Q: What is the target, and where does the binder sit?

A: It is a staphylococcal nuclease (SNase) domain from Sphingobacterium. The binder, an 88-residue minibinder, faces a patch of loops and helices with its own helices 1 and 4. All structures and binding outcomes here are computed, not measured.

Q: The target sequence is: MSNVVRDSLFRVIKVIDGDTFWVEGRGRRFKVRFIGVDAPEIRNSQYKKKGYFASEAREFVRRLCEGKFVRLEYDVQSTDRYQRDLAYVYLEDGLFLNAALLQGGYAVVATFPPNVRYVDYFLELQRKARRKRNGLWAQ

The starting binder, the first parent sequence, is: MSDLERFLRYLINNEAENIYYIAKRNKDEEAMKLAKELAKAIKKKDFEKAEEIMKKLIEHYKAKKKSYIVKLLESYQEYLEEYRRLER

Here is the predicted structure of the unmutated complex.
């Protein structure tokens, strides 16, 4: 059972930041951008500056995922214009990574239609994280 | 300035662009106009005006029965509300 399940999984080879990582599987390597969340940017750009909590968000994802296997769930739009796969990410033990990021206050809800499957759930998680002052919200 | 305040400012500064993009792909001229007005209000830091425009956008998309766009806009209202709290 576990070997068949892993044939449908992807290995996380490098975490880029709190909402993006590289995976490999089925003979391919590609970037995954996590649907429904936006984490602080690690690198400066003309549109987004690096924040202190960017390192915390990346490290949270890295400790959970790097070198491990994940399952990808797709929504309506499977890739963006930058050729990244857009997915909901589940750890091998079933942890819903996108949700965990919101629960911990490592990311905020970022909704881009048509990928809206969990928008109500994600908003609820963020509101709880804000009330508890988790992560970003503690500042 | 806290990391939260900095991140919220980044999000708020991008809201009008995101709304404009959605409106443009749907050929929604009224929403495109409101998004441009929102961008001007945010640039001038007229957040009372920005909140007013956001309410108009929410009413517009409620009338069009675009529930997930309404939910997106409600999250934008929360970010602006939190940002204004931090400025005090």
């Amino acid at each position: 059972m576990s070997n068949v399940v892993r044939d449908s999984l992807f290995r996380v080879i490098k975490v880029i930041d709190g909402d993006t990582f590289w995976v490999e599987g089925r003979g391919r390597r590609f970037k995954v951008r996590f649907i429904g969340v936006d984490a602080p940017e690690i690198r400066n750009s003309q549109y987004k500056k690096k924040g202190y909590f960017a390192s915390e968000a990346r490290e949270f994802v890295r400790r959970l995922c790097e070198g491990k296997f994940v399952r990808l769930e797709y929504d309506v739009q499977s890739t963006d214009r930058y050729q990244r796969d857009l997915a909901y990410v589940y750890l091998e033990d079933g942890l819903f990574l996108n949700a965990a990021l919101l629960q911990g206050g490592y990311a905020v809800v970022a909704t881009f239609p048509p990928n809206v499957r969990y928008v109500d759930y994600f908003l609820e998680l963020q509101r709880k994280a804000r009330r508890k002052r988790n992560g970003l919200w503690a500042q | 300035m806290s990391d939260l305040e900095r991140f919220l400012r980044y999000l708020i500064n991008n809201e009008a662009e995101n709304i404009y993009y959605i409106a443009k792909r749907n050929k929604d001229e009224e929403a495109m106009k409101l998004a441009k007005e929102l961008a001007k209000a945010i640039k001038k830091k007229d957040f009372e005006k920005a909140e007013e425009i956001m309410k108009k956008l929410i009413e517009h998309y409620k009338a069009k029965k675009k529930s997930y766009i309404v939910k997106l806009l409600e999250s934008y209202q929360e970010y602006l509300e939190e940002y204004r709290r931090l400025e005090r």

How would S75G change the binder's predicted engagement with the target?

A: It weakens engagement. Ser75, in binder helix 4, only grazes target Leu123, and glycine makes no lasting contact, although binder Phe7 gains one with target Tyr52. Glycine's flexibility may destabilize the helix.

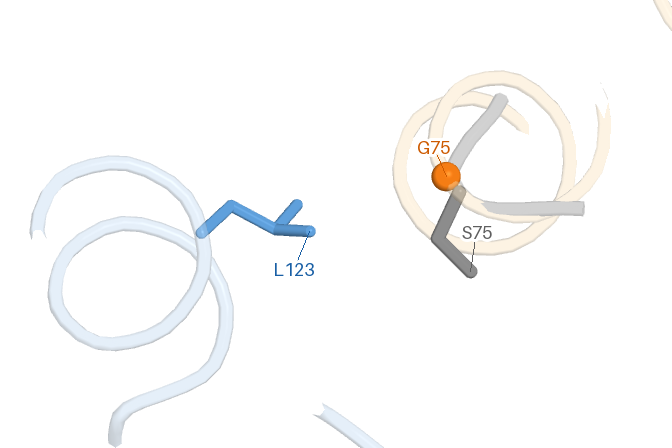
S75G near target Leu123, with the old side chain gray, the new one orange and target residues blue. Each close-up shows one of several predicted models, with close polar atoms joined by dashes; the text counts only contacts that most of the models share.

Q: Is the L86I mutant predicted to bind less well than the parent sequence?

A: No, about as well. Position 86 lies near the end of binder helix 4, and neither leucine nor isoleucine keeps contact with the target, so the swap probably has little to disturb.

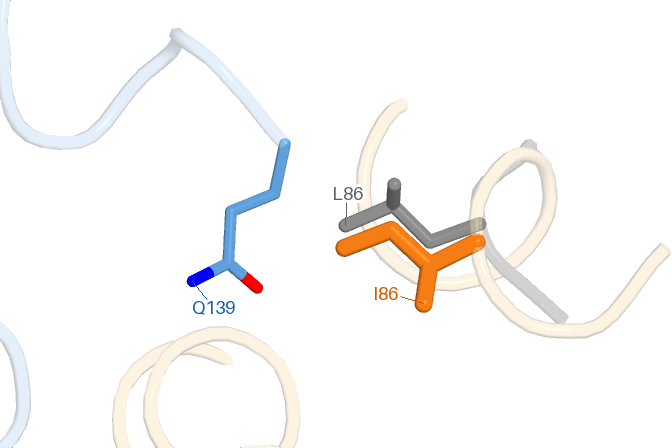
L86I with target Gln139.

Q: True or false: Y79R would boost the binder's predicted affinity.

A: False; it falls sharply. Tyr79, in binder helix 4, hydrogen-bonds to the backbone of target Val109 and to Gln126, which it also lies against. With arginine, no reliable bound arrangement emerges. A flexible, charged chain is probably a poor substitute for the flat ring.

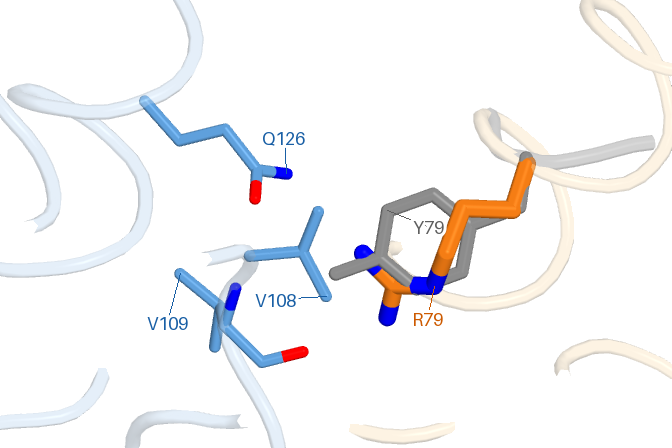
Y79R laid onto the parent's pose, with target Val108, Val109 and Gln126.

Q: Compared with the parent sequence, does L11M improve modelled binding?

A: No, it declines. Both leucine and methionine at this helix 1 position rest on target Val108. Elsewhere, binder Arg6 comes up against target Lys50, pairing positive charges. That repulsion, or methionine's greater flexibility, could account for the loss.

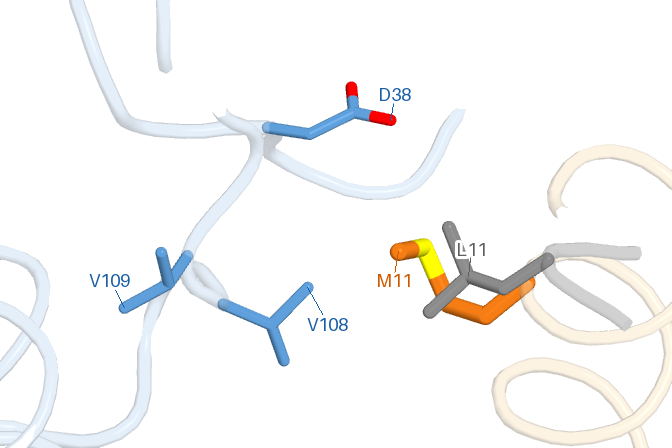
L11M with target Asp38, Val108 and Val109.

Q: Is Y10W expected to enhance or reduce affinity?

A: It is expected to reduce it greatly. Tyr10, in binder helix 1, leans on target Tyr47 and Lys48, whereas the tryptophan mutant has no dependable placement. The larger double ring may not fit beside this loop.

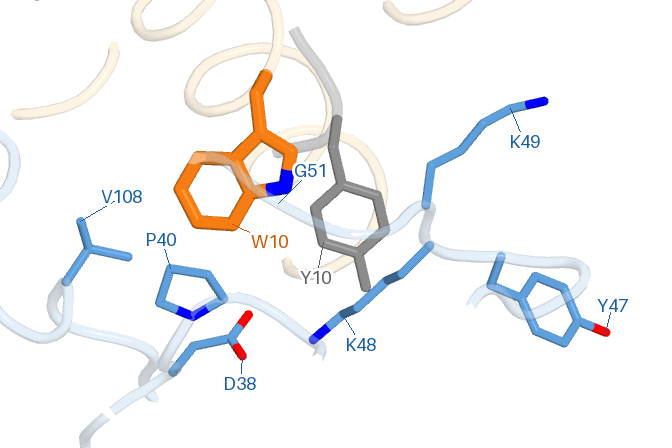
Y10W with target Asp38, Pro40, Tyr47 and Lys48.

Q: Evaluate the effect of Y10A on predicted affinity.

A: Affinity decreases, though less than with tryptophan. Alanine is too short to keep tyrosine's contacts with target Tyr47 and Lys48. An empty space seems easier to tolerate here than an oversized ring.

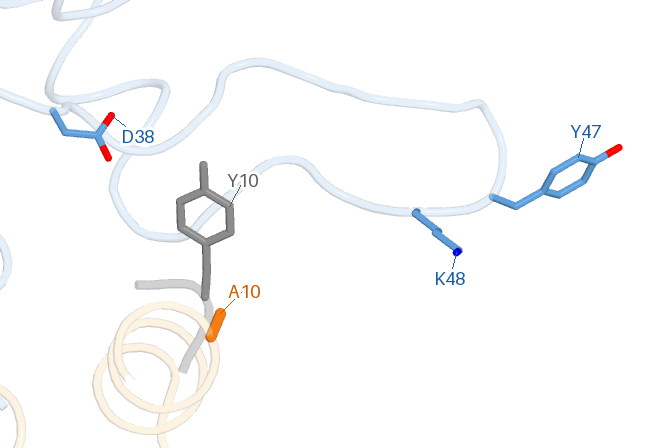
Y10A with target Asp38, Tyr47 and Lys48.

Q: How would L72Y change modelled engagement?

A: It weakens it severely. Leu72, in binder helix 4, just brushes target Thr111, and with tyrosine the complex cannot be placed with confidence. A light contact need not mean spare room: the ring may crowd the interface or the binder's own helices.

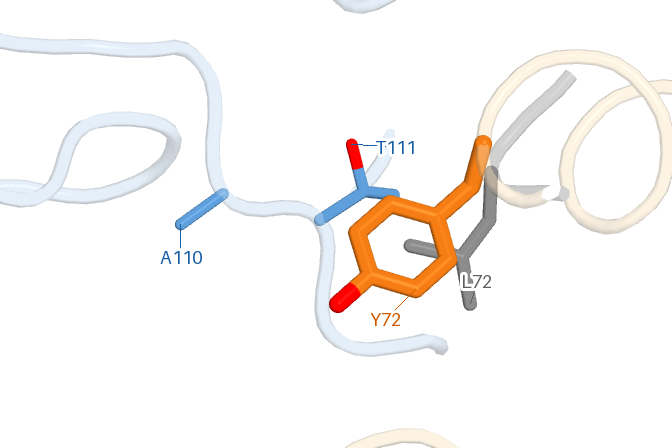
L72Y with target Ala110 and Thr111.

Q: Is the L4V mutant predicted to bind less well than the parent sequence?

A: Yes, much less well. Leu4, early in binder helix 1, skims target Leu136, Trp137 and Gln139, and the valine mutant finds no convincing pose. Such faint contacts hardly explain the drop, though valine's shorter reach and lower helix preference may contribute.

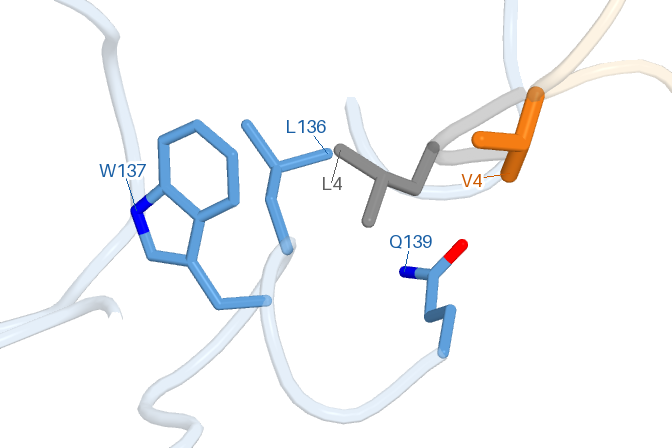
L4V laid onto the parent's pose, with target Leu136, Trp137 and Gln139.

Q: True or false: N18P would raise predicted affinity.

A: False; it goes down steeply. Asn18 makes only glancing contact with target Phe112, and proline leaves the binder's position uncertain. Residue 18 is within helix 1, where proline, lacking a backbone amide hydrogen, probably distorts the helix.

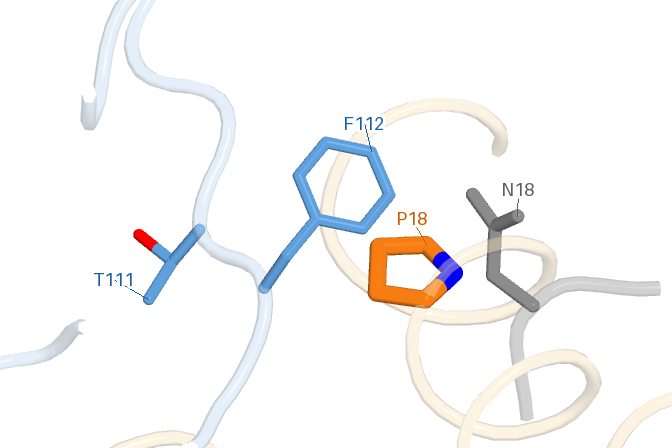
N18P with target Thr111 and Phe112.

Q: Does F7A improve on the parent sequence's computed binding?

A: No, binding declines greatly. Phe7, in binder helix 1, nestles against target Pro40, Val108 and Leu136. With alanine, no trustworthy complex forms, suggesting that the ring anchors the binder on this hydrophobic patch.

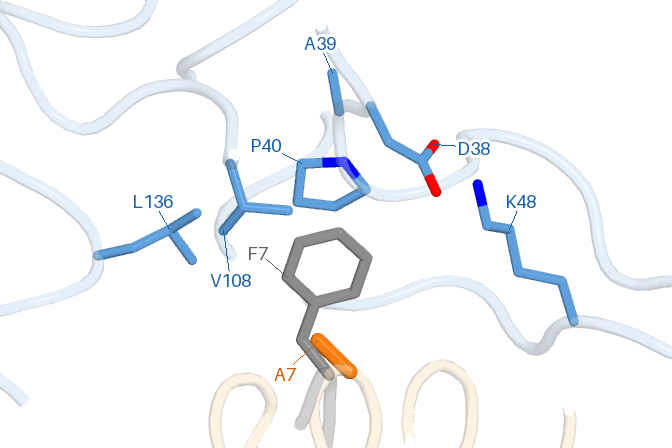
F7A laid onto the parent's pose, with target Pro40, Val108 and Leu136.

Q: Is D3I expected to enhance or reduce affinity?

A: It is expected to enhance it greatly, and this mutant becomes the parent sequence. Asp3, at the start of binder helix 1, lies against target Tyr52 and Gln139, while isoleucine has no stable contact. Elsewhere, binder Arg6 gains a hydrogen bond to the backbone of target Arg43, and binder Tyr10 gains one to target Asp38. Binder Arg85 no longer sits near the like-charged target Arg133, and binder Lys71 stops packing against target Asp120. The benefit looks indirect: replacing the aspartate may let helix 1 settle differently.

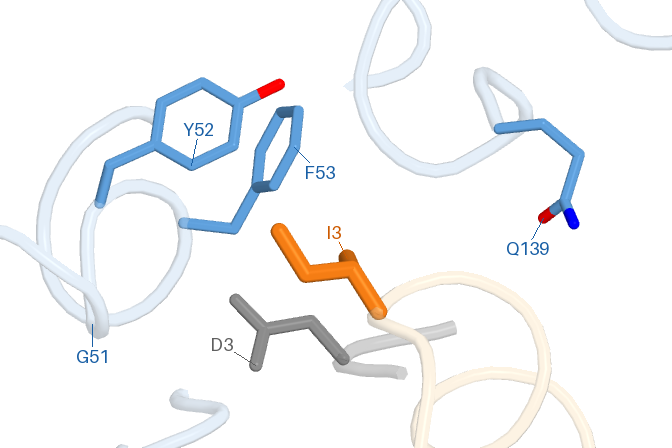
D3I with target Gly51, Tyr52, Phe53 and Gln139.

Q: Evaluate the effect of F7I on the new parent sequence's predicted affinity.

A: Affinity decreases sharply. Binder Phe7 now spans target Pro40, Ile42, Val108, Leu136 and Trp137, while isoleucine retains only Leu136 and Trp137. Binder Arg6 also loses its hydrogen bond, and small gains at binder Ile3 and Leu72 do not compensate. Together with F7A, this suggests the patch needs the ring's breadth as well as hydrophobicity.

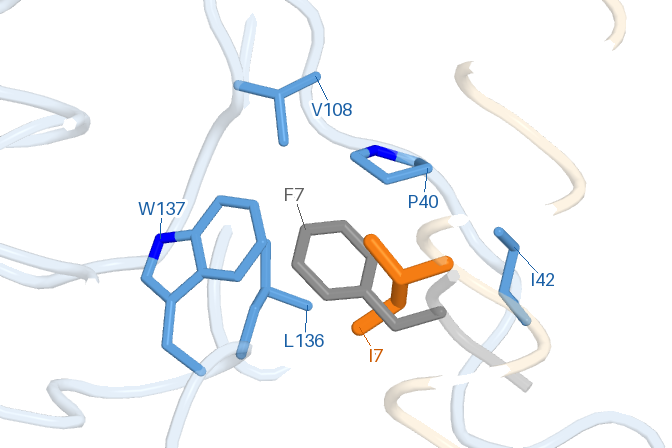
F7I with target Pro40, Ile42, Val108, Leu136 and Trp137.

Q: How would Y10F change predicted engagement?

A: It weakens it greatly. In this parent, binder Tyr10 hydrogen-bonds to target Asp38 and rests against Asp38 and Pro40. Phenylalanine lacks the hydroxyl and ends up on target Leu123 as the binder shifts, while the salt bridge from binder Glu78 to target Arg130 is lost. The hydroxyl appears to help fix the binder's orientation.

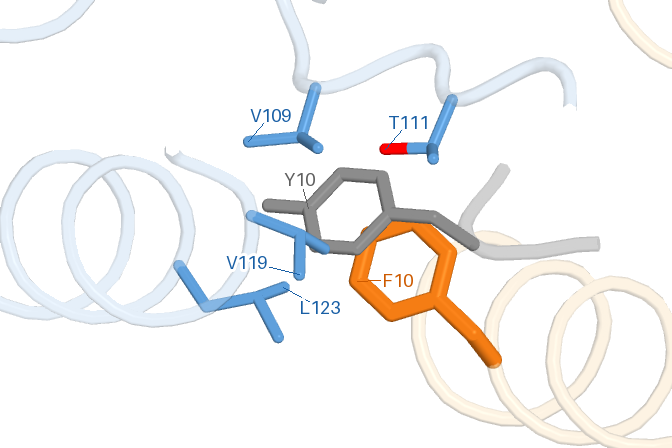
Y10F with the old binder laid onto the new pose, showing target Val109, Thr111, Val119 and Leu123.

Q: Is the Y21F mutant predicted to bind less well than the parent sequence?

A: Yes, far less well. Tyr21, in binder helix 1, lies against target Phe112, and the phenylalanine mutant has no reliable placement. Only a hydroxyl is removed, and it has no evident hydrogen bond to the target, so the contacts leave this result unexplained.

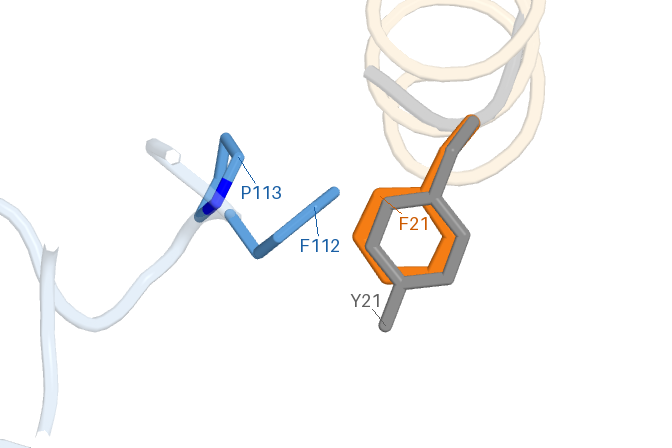
Y21F laid onto the parent's pose, with target Phe112 and Pro113.

Q: True or false: R25Y would boost modelled affinity.

A: True, it goes up, and R25Y joins D3I in the parent sequence. Arg25, in binder helix 1, hydrogen-bonds to target Gln77 and the backbone of Pro113. Tyrosine instead settles against target Pro113 and Pro114. Binder Tyr21 also gains contact with Pro113, and binder Ile3 with target Gln139. Aromatic rings pair well with prolines, which plausibly outweighs the loss of hydrogen bonds that water can also supply.

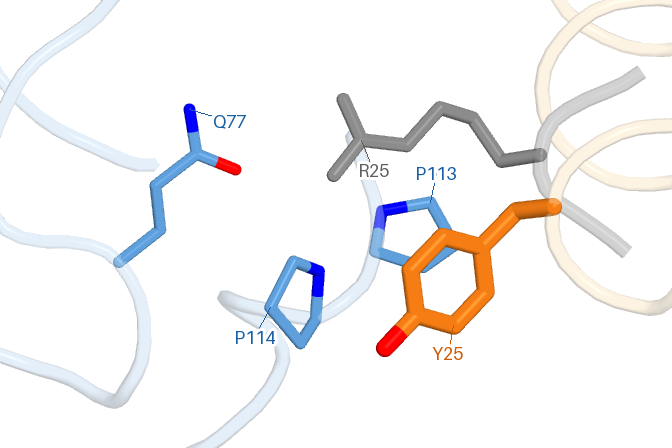
R25Y with target Gln77, Pro113 and Pro114.

Q: Compared with that parent sequence, does Y79F improve predicted binding?

A: No, it is on a par, so tyrosine stays. Phenylalanine gives up the hydrogen bond to target Gln126 but keeps the ring against target Arg130 and Trp137. Considering the earlier Y79R, the ring seems to matter more than its hydroxyl.

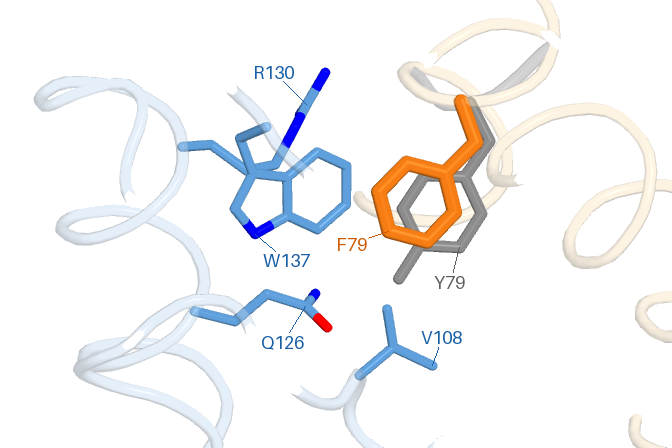
Y79F with target Gln126, Arg130 and Trp137.

Q: Is Y68L expected to enhance or reduce affinity?

A: It is expected to reduce it. Tyr68, in binder helix 4, covers target Thr111, Val116 and Val119. Leucine meets target Asp120 instead, and binder Lys71 picks up target Leu123. Trading a largely nonpolar surface for a carboxylate probably suits a hydrophobic side chain poorly.

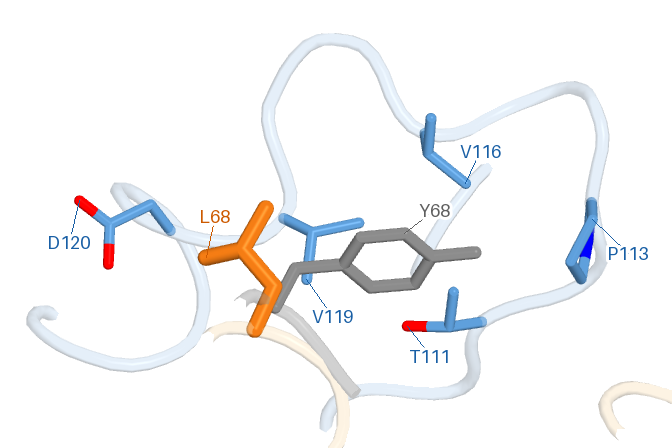
Y68L with target Thr111, Val116, Val119 and Asp120.

Q: Evaluate the effect of L72W on computed affinity.

A: Affinity decreases greatly. Binder Leu72 now rests on target Leu123, whereas tryptophan meets Thr111. Binder Phe7 loses target Pro40, binder Tyr68 loses target Val119, and binder Glu82 loses its salt bridge to target Arg133. These scattered losses suggest that the bulky ring wedges the surfaces apart, consistent with L72Y.

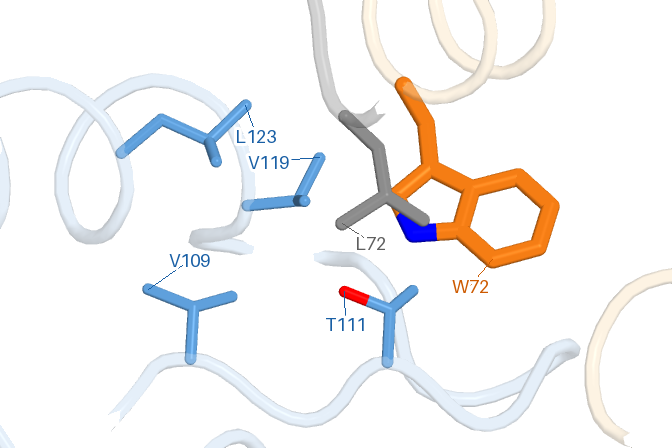
L72W with target Thr111, Val119 and Leu123.

Q: How would L72I change predicted engagement?

A: It leaves engagement about unchanged, so leucine stays. Isoleucine keeps target Leu123 and adds Thr111. Binder Lys71 also reaches Leu123, while binder Ile3 loses target Gln139. An aliphatic side chain of leucine's size apparently fits where the aromatic ones do not.

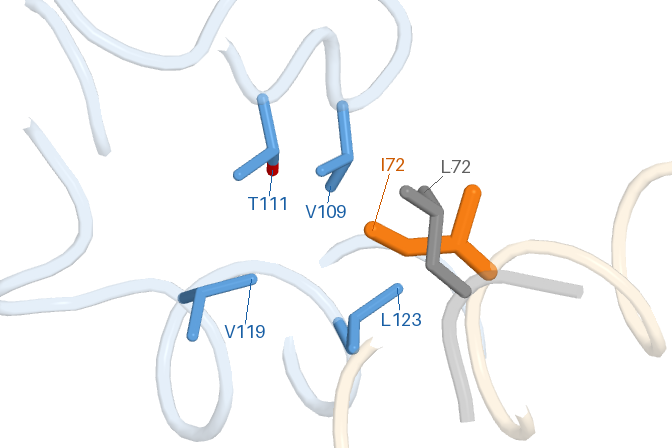
L72I with target Thr111, Val119 and Leu123.

Q: Which design comes out best overall?

A: The D3I/R25Y mutant, which has a confidently modelled interface and is predicted to bind far better than the starting binder.

Its sequence is: MSILERFLRYLINNEAENIYYIAKYNKDEEAMKLAKELAKAIKKKDFEKAEEIMKKLIEHYKAKKKSYIVKLLESYQEYLEEYRRLER

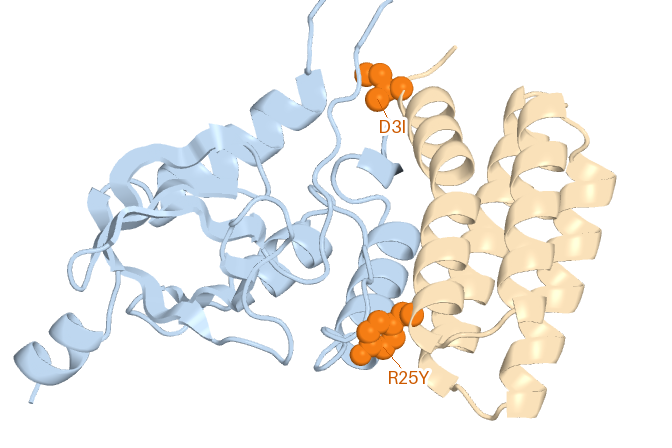
The final complex, with the target pale blue, the binder pale orange and the D3I/R25Y side chains as orange spheres.

Q: What does this target want from a binder?

A: On binder helix 1, the predictions favor Phe7 across the hydrophobic patch of target Pro40, Ile42, Val108, Leu136 and Trp137, with Leu4 and Leu11 alongside. They favor Tyr10, whose hydroxyl reaches target Asp38, and tyrosines at 21 and 25 along the target's Phe112 to Pro114 loop. Isoleucine is preferred to aspartate at binder position 3, probably for indirect reasons.

On binder helix 4, they favor Tyr68 over target Thr111, Val116 and Val119, leucine or isoleucine at 72 against target Leu123, and tyrosine or phenylalanine at 79 against target Arg130 and Trp137. Salt bridges join binder Lys71 to target Asp120, binder Glu78 to target Arg130, and binder Glu82 to target Arg130 and Arg133, though no edit tests them directly.

The predictions argue against removing the binder's rings at 7, 10, 68 or 79, dropping the hydroxyls at 10 or 21, and placing tryptophan at 10 or bulky aromatics at 72. They also disfavor valine at 4, methionine at 11, and the helix breakers proline at 18 and glycine at 75.